# Designing a nanobody against a stress-response A/B barrel protein

A surface that mixes charged side chains, small nonpolar groups and exposed backbone poses a problem of matching. A binder has to cover the nonpolar parts while giving each polar group it buries something in exchange for lost water. The target here, a stress-response A/B barrel domain-containing protein from Bacillales, presents such a surface where a helix runs through a short loop into a strand.

The target sequence is: MIQRTVLVKFAETTTEEQLQEVVTRFKALESHLKGIVDLQAGLNFAEKSKEYQVVLMVRFENRAALDAYVENAEHQAVAAYIRENGRVDSIGVDIEI

The starting nanobody (VHH) is: QWQLVESGGGLVQAGGSLRLSCTASGFTFSDYDMGWYRQTAGNEREWVAFIITSGKTYYADSVKGRFTISRDNAKNTVYLQMNSLKPEDTAVYYCAALPVGSFDDSPYWGQGTPVTVSS

All structures and outcomes here come from computational prediction, and no affinity has been measured. Residues are numbered sequentially along each chain, not by an antibody scheme. Each design is made from the best one so far, called the parent, and is compared with it.

## The target's arginines and the binder's CDR1 and CDR3

D33Q replaces the binder's Asp33, a CDR1 residue that forms salt bridges with target Arg83 and Arg87. In silico, the variant's affinity falls far below the parent's. The model cannot place it reliably on the target, so there are no new contacts to read. Glutamine can form hydrogen bonds but has no charge, which suggests that the two arginines need a negative partner here.

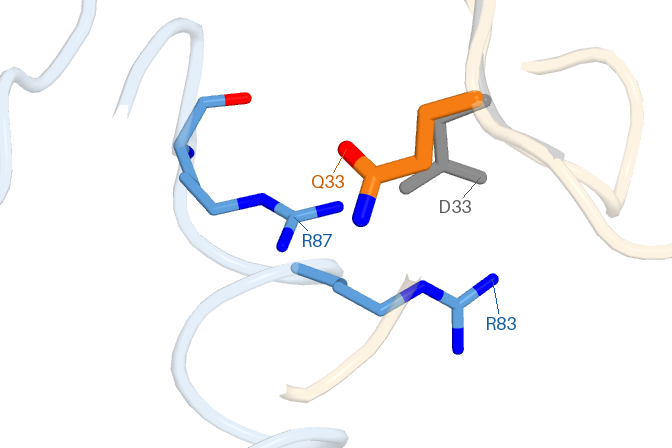
D33Q laid onto the parent's pose near target Arg83 and Arg87, with the old side chain in gray, the new one in orange and target residues in blue. These views use one predicted model apiece and draw its polar contacts as dashes; the text counts only contacts that most of the models share.

D105I changes the binder's Asp105 in CDR3, which hydrogen-bonds through its backbone to target Ser90. With D105I in place, the target is predicted to be engaged about as well as by the parent. Ile105 only grazes Ser90. Since two such different side chains give similar results, this one probably contributes little. The parent keeps Asp105.

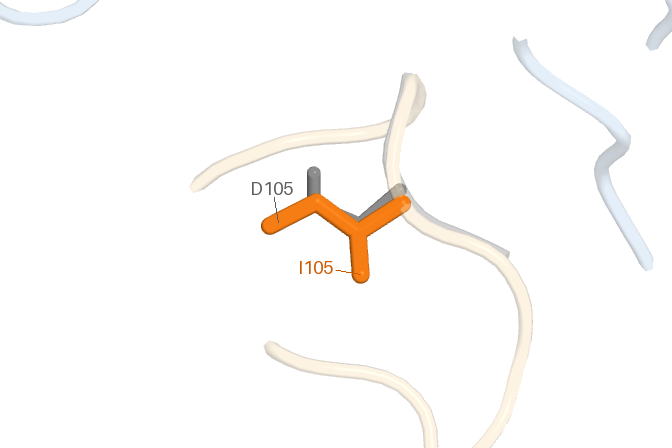
The D105I replacement, with no target residue near enough to be drawn.

S102V alters the binder's Ser102, another CDR3 residue, whose backbone hydrogen-bonds to target Arg87. The thing to know about S102V is that it greatly weakens the modelled interaction. No dependable bound arrangement emerges. Valine has the same backbone groups as serine, so the old contact alone does not explain the loss. Its branched side chain may crowd the interface or distort the loop, and serine stays.

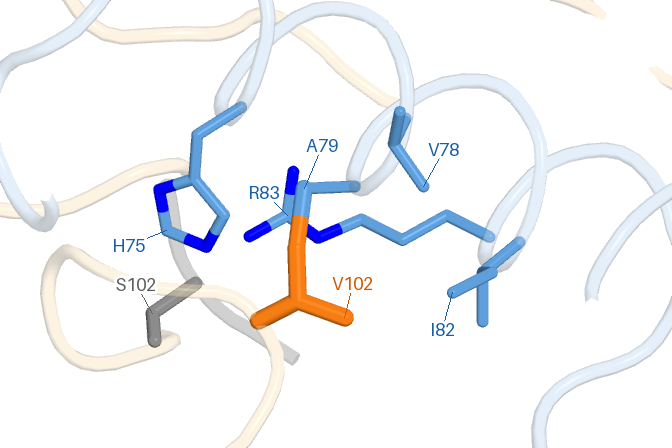
S102V beside target His75, Val78, Ala79, Ile82 and Arg83.

G101V/S102T changes the same serine together with the binder's Gly101, which lightly brushes target His75, Gln76 and Ala79. Following G101V/S102T, predicted binding is sharply reduced, and the bound position is again uncertain. Threonine and valine both branch at the first side-chain carbon, so a poor fit for that shape at position 102 would account for both designs. This pair alone cannot separate the two replacements, and it is not carried forward.

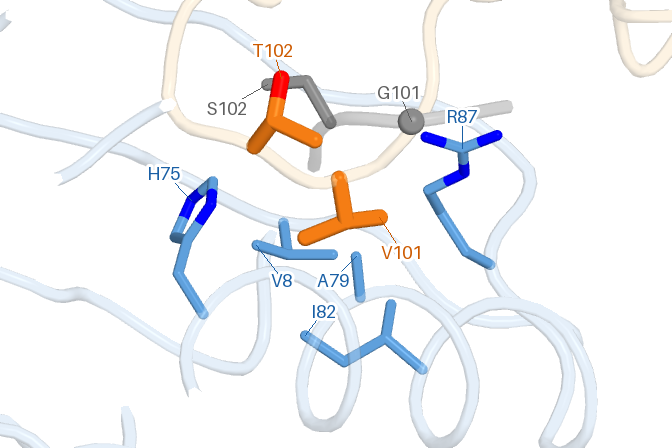
G101V/S102T laid onto the parent's pose, with target Val8, His75, Ala79, Ile82 and Arg87.

D104T replaces the binder's Asp104 in CDR3, which lies against target Arg4 and Val6 and forms a salt bridge with Arg4. Relative to the parent, D104T is predicted to be roughly neutral for binding. Thr104 hydrogen-bonds to Arg4 and rests against it and target Gly92.

Contacts also shift elsewhere. Binder Ser54 gains a hydrogen bond to target Glu84, for example, while binder Ser102 loses its backbone bond to Arg87. Gains and losses may cancel, and the starting design remains the parent.

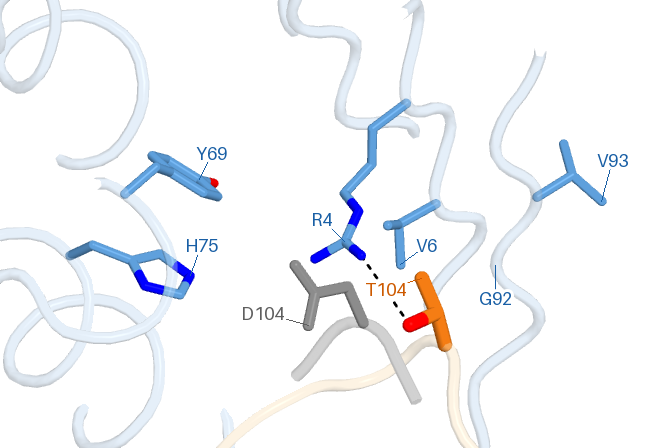
D104T among target residues including Arg4, Val6 and Gly92.

## The target's loops and its Arg4 patch

Y58F removes the hydroxyl from the binder's Tyr58 in CDR2. The tyrosine sits against target Ala11 and Gly86 and hydrogen-bonds to the backbone of Glu84 and Gly86. The computed affinity of the Y58F variant improves over the parent's.

Phe58 gives up those hydrogen bonds, keeps the packing and also reaches target Asn85. Binder Trp47, in the framework, gains contact with target Glu12. A plausible reading is that the hydroxyl's bonds do not repay the cost of taking it out of water, and that the ring settles better without it. This design becomes the parent.

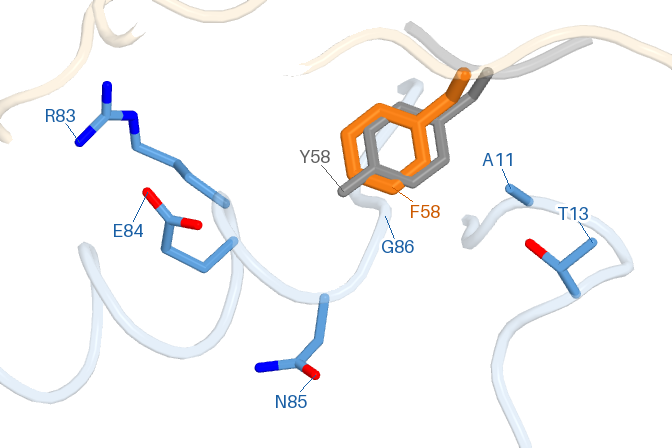
Y58F with target Ala11, Glu84, Asn85 and Gly86 among the surrounding residues.

D104T is now made in the Phe58 parent, where binder Asp104 touches target Arg4 and forms a salt bridge with it. With D104T in place, the modelled target is engaged better than by the parent. Thr104 again hydrogen-bonds to Arg4 and lies against Arg4 and Gly92. Its neighbour Phe103 gains contact with target Arg83 and Arg87 while losing His75.

Threonine may suit this patch because it offers both a polar partner for the arginine and a methyl group for packing. Its neutral result in the starting design suggests that the benefit depends on how the rest of the interface sits. The parent now carries Y58F/D104T.

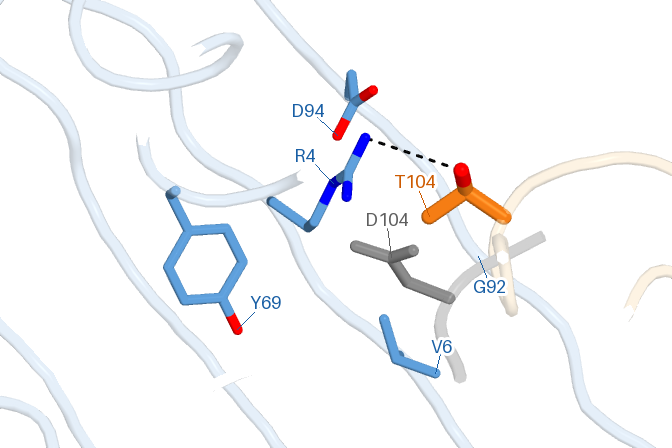
D104T in the Phe58 background, near target Arg4, Val6, Tyr69, Gly92 and Asp94.

## Along the target's helix and adjoining strand

F103T replaces the binder's Phe103 in CDR3, which nestles among target Val6, Ala79, Ile82, Arg83, Arg87 and Ser90 and makes a backbone hydrogen bond to Ser90. The main point about F103T is that it severely weakens the predicted interaction. Thr103 keeps the backbone bond but packs only against Ala79. A small polar side chain probably leaves the space between helix and strands unfilled, and contacts gained elsewhere do not compensate. Phe103 stays.

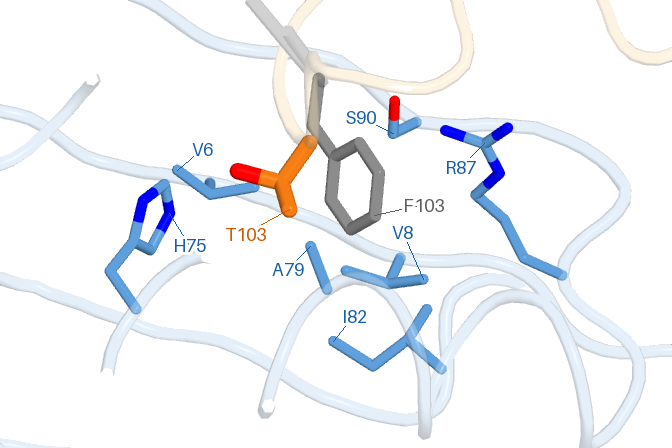
F103T amid target Val6, Val8, His75, Ala79, Ile82, Arg87 and Ser90.

P99E changes the binder's Pro99 in CDR3, which has only a glancing contact with target Arg87. Following P99E, computed binding is reduced. Glu99 is just as marginal a contact and forms no salt bridge with the arginine, so the contacts do not explain the decline. Proline may help by restricting the loop's shape, and it is retained.

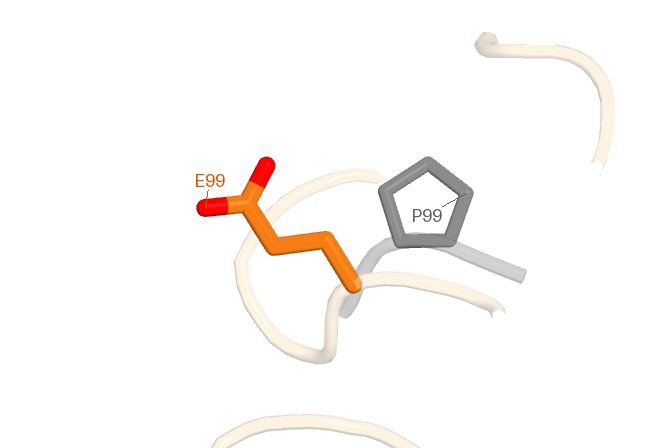
The P99E replacement, with no target residue close enough to appear.

I52L swaps the binder's Ile52, which rests against target Glu84 from CDR2, for its isomer. Relative to the parent, I52L is expected to be detrimental to binding. Leu52 still touches Glu84, but binder Ser54 loses its hydrogen bond to that residue. Binder Asp61 also loses a backbone bond to target Glu12, and Phe103 loses contact with target Val6. Moving the branch point may alter how the nanobody seats, and the parent keeps isoleucine.

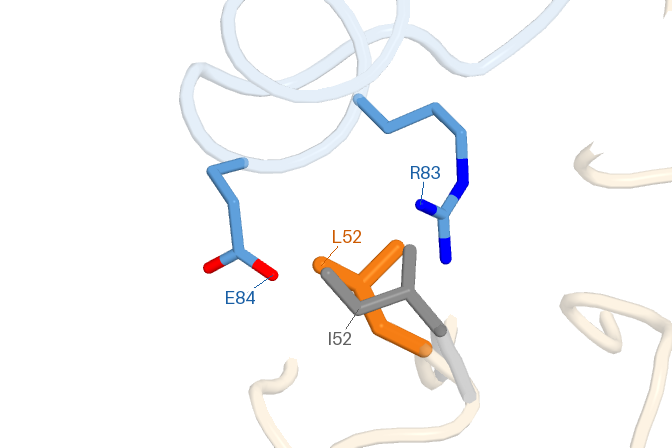
I52L next to target Arg83 and Glu84.

V100T/F103M changes two CDR3 residues: Val100, which leans on target Arg83, and Phe103, with its broad contact across helix and strands. In silico, this variant's affinity drops far below the parent's. Thr100 still meets Arg83. Met103 keeps the backbone bond to Ser90 and touches target Val6, Val8 and Ile82, but no longer packs against Ala79, Ser90 or the arginines. Binder Thr53 also loses its hydrogen bond to Arg83. Loss of the ring is a plausible cause, although V100T may contribute, and neither is kept.

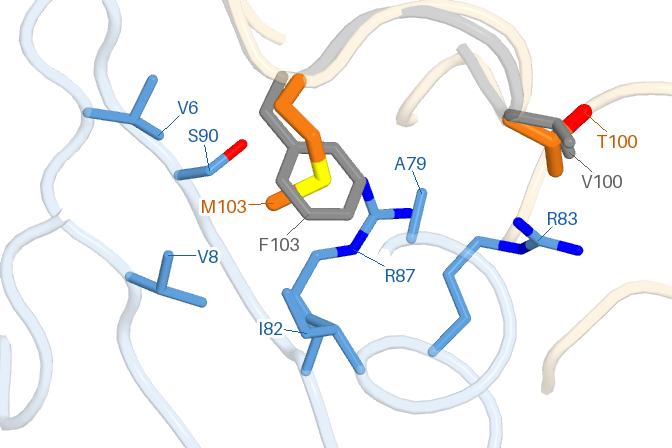
V100T/F103M with target residues including Val6, Val8, Ile82 and Arg83.

D33W/L98S replaces binder Asp33, the partner of target Arg83 and Arg87, along with Leu98 in CDR3, which lies against Arg87. With D33W/L98S in place, the target is predicted to be engaged far worse than by the parent. The model gives no trustworthy complex. The result fits the need for an acid suggested by D33Q, but tryptophan's bulk or the missing leucine could also matter. The parent is unchanged.

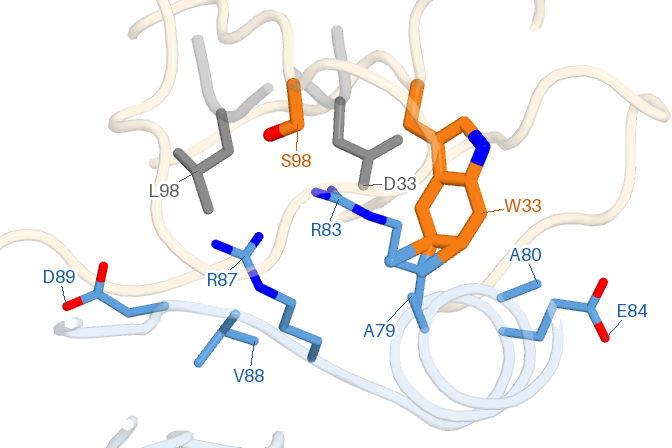
D33W/L98S near target residues including Arg83, Glu84, Arg87 and Asp89.

S54K changes the binder's Ser54 in CDR2, which in this parent hydrogen-bonds to target Glu84. What matters about S54K is that it greatly weakens the computed interaction. Lys54 packs against Glu84 and forms a salt bridge with it, but neighbouring Thr53 loses its bond to target Arg83. The new ion pair may not repay the cost of pinning down a flexible lysine and bringing positive charge near the arginine. Serine stays.

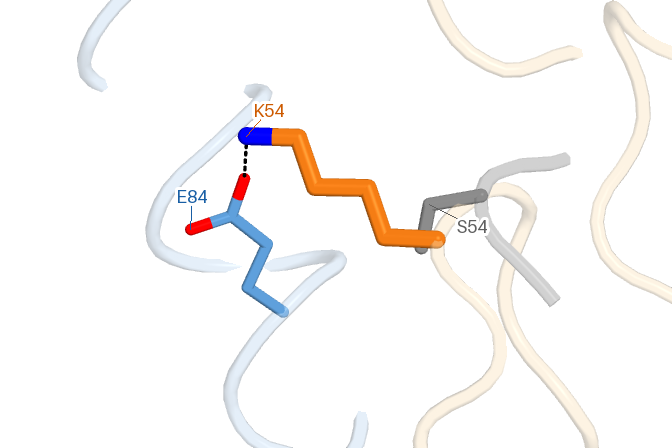
S54K beside target Glu84.

## The packing surfaces of CDR2 and CDR3

F58P replaces the binder's Phe58, which covers target Ala11, Asn85 and Gly86. Following F58P, predicted binding is greatly reduced, and the nanobody's placement becomes unreliable. Proline lacks the flat ring that tyrosine and phenylalanine both offer, and it may also disturb the binder's local backbone. Phe58 is retained.

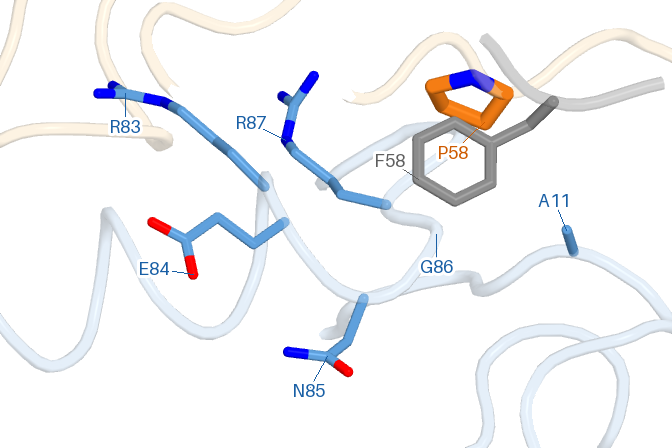
F58P with target Ala11 and the stretch from Arg83 to Arg87.

F50I/G101V changes the binder's Phe50 in CDR2, which touches target Val88, and Gly101 in CDR3, which has no consistent target contact in this parent. Relative to the parent, F50I/G101V is predicted to be highly beneficial for binding. Ile50 keeps the contact with Val88, and Val101 reaches target Val70 and Gln76. Binder Pro99 gains a backbone hydrogen bond to target Arg87, and Ser102 gains a hydrogen bond to target Arg4, although Phe103 loses Val6 and Asp61 loses its bond to Glu12.

The added packing by Val101 is an attractive explanation, but a smaller residue at position 50 could also let the binder seat differently, and neither replacement is tested alone. The result does suggest that G101V/S102T suffers from its threonine or its different background, since Val101 can be accommodated. Both replacements enter the parent.

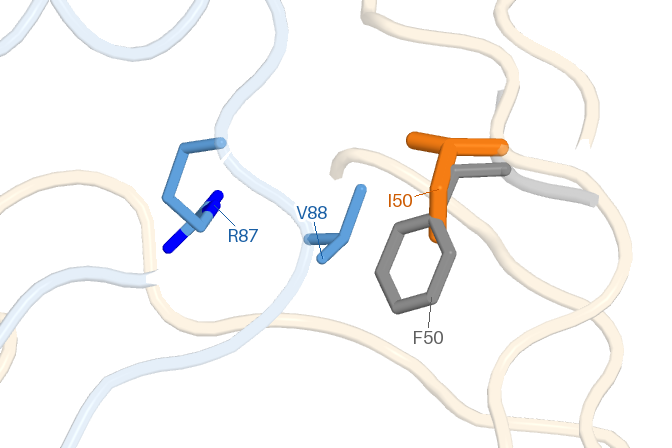
The F50I replacement beside target Arg87 and Val88.

F103Y adds a hydroxyl to the binder's Phe103, which now contacts target Ala79, Ile82, Arg83, Arg87 and Ser90. The modelled affinity of the F103Y variant declines relative to the parent's. Tyr103 keeps the backbone bond to Ser90 and gains target Val6, but loses both arginines, and binder Ser102 loses its bond to Arg4. The hydroxyl has no evident hydrogen-bond partner and may displace the ring in a largely nonpolar space. The replacement is not kept.

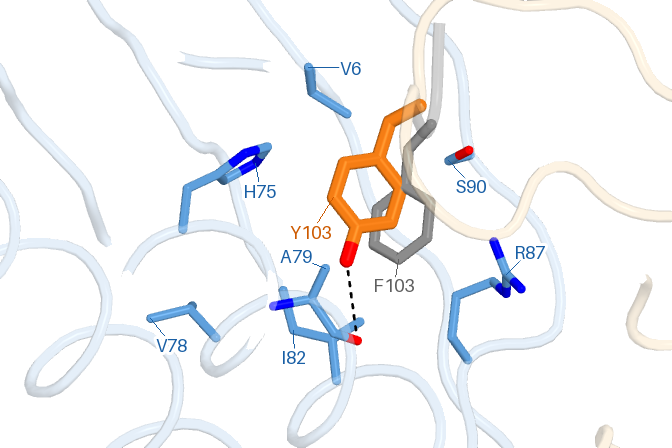
F103Y among target Val6, His75, Val78, Ala79, Ile82, Arg87 and Ser90.

## The interface as a whole

The best design carries F50I/Y58F/G101V/D104T. It is predicted to bind far better than the starting nanobody, and its interface is modelled with confidence.

Its sequence is: QWQLVESGGGLVQAGGSLRLSCTASGFTFSDYDMGWYRQTAGNEREWVAIIITSGKTFYADSVKGRFTISRDNAKNTVYLQMNSLKPEDTAVYYCAALPVVSFTDSPYWGQGTPVTVSS

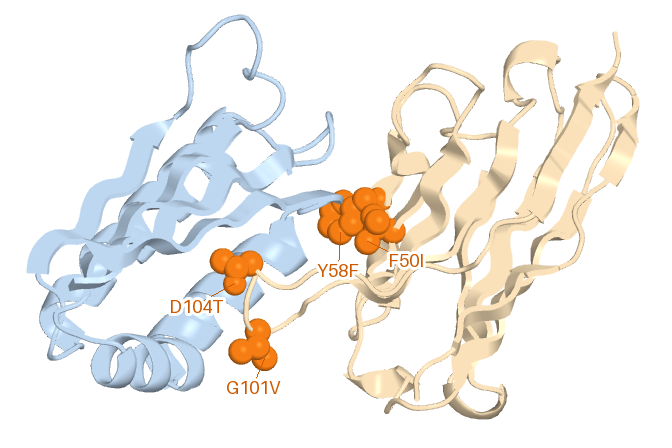
The final complex, with the target in pale blue, the binder in pale orange and the side chains that differ from the start as orange spheres.

The predictions favor a binder built around two anchors: an aspartate at position 33 facing target Arg83 and Arg87, and a phenylalanine at 103 lying between the target's helix and strand. Around these, they favor a ring without a hydroxyl at 58 and, alongside it, a threonine at 104 against target Arg4 and Gly92. Isoleucine at 50 and valine at 101 are favored as a pair, covering target Val88, Val70 and Gln76.

The models also favor keeping the binder's Ile52, Ser54, Pro99 and Ser102, and preserving the hydrogen bond from Thr53 to target Arg83, though Thr53 itself is never varied. Position 105 accepts either aspartate or isoleucine. The changes they argue against are removing the charge at 33, shrinking or hydroxylating the side chain at 103, putting proline at 58 and placing a branched residue at 102. Adding a charge merely because an opposite one lies nearby on the target, as with Lys54 or Glu99, also lowers predicted binding.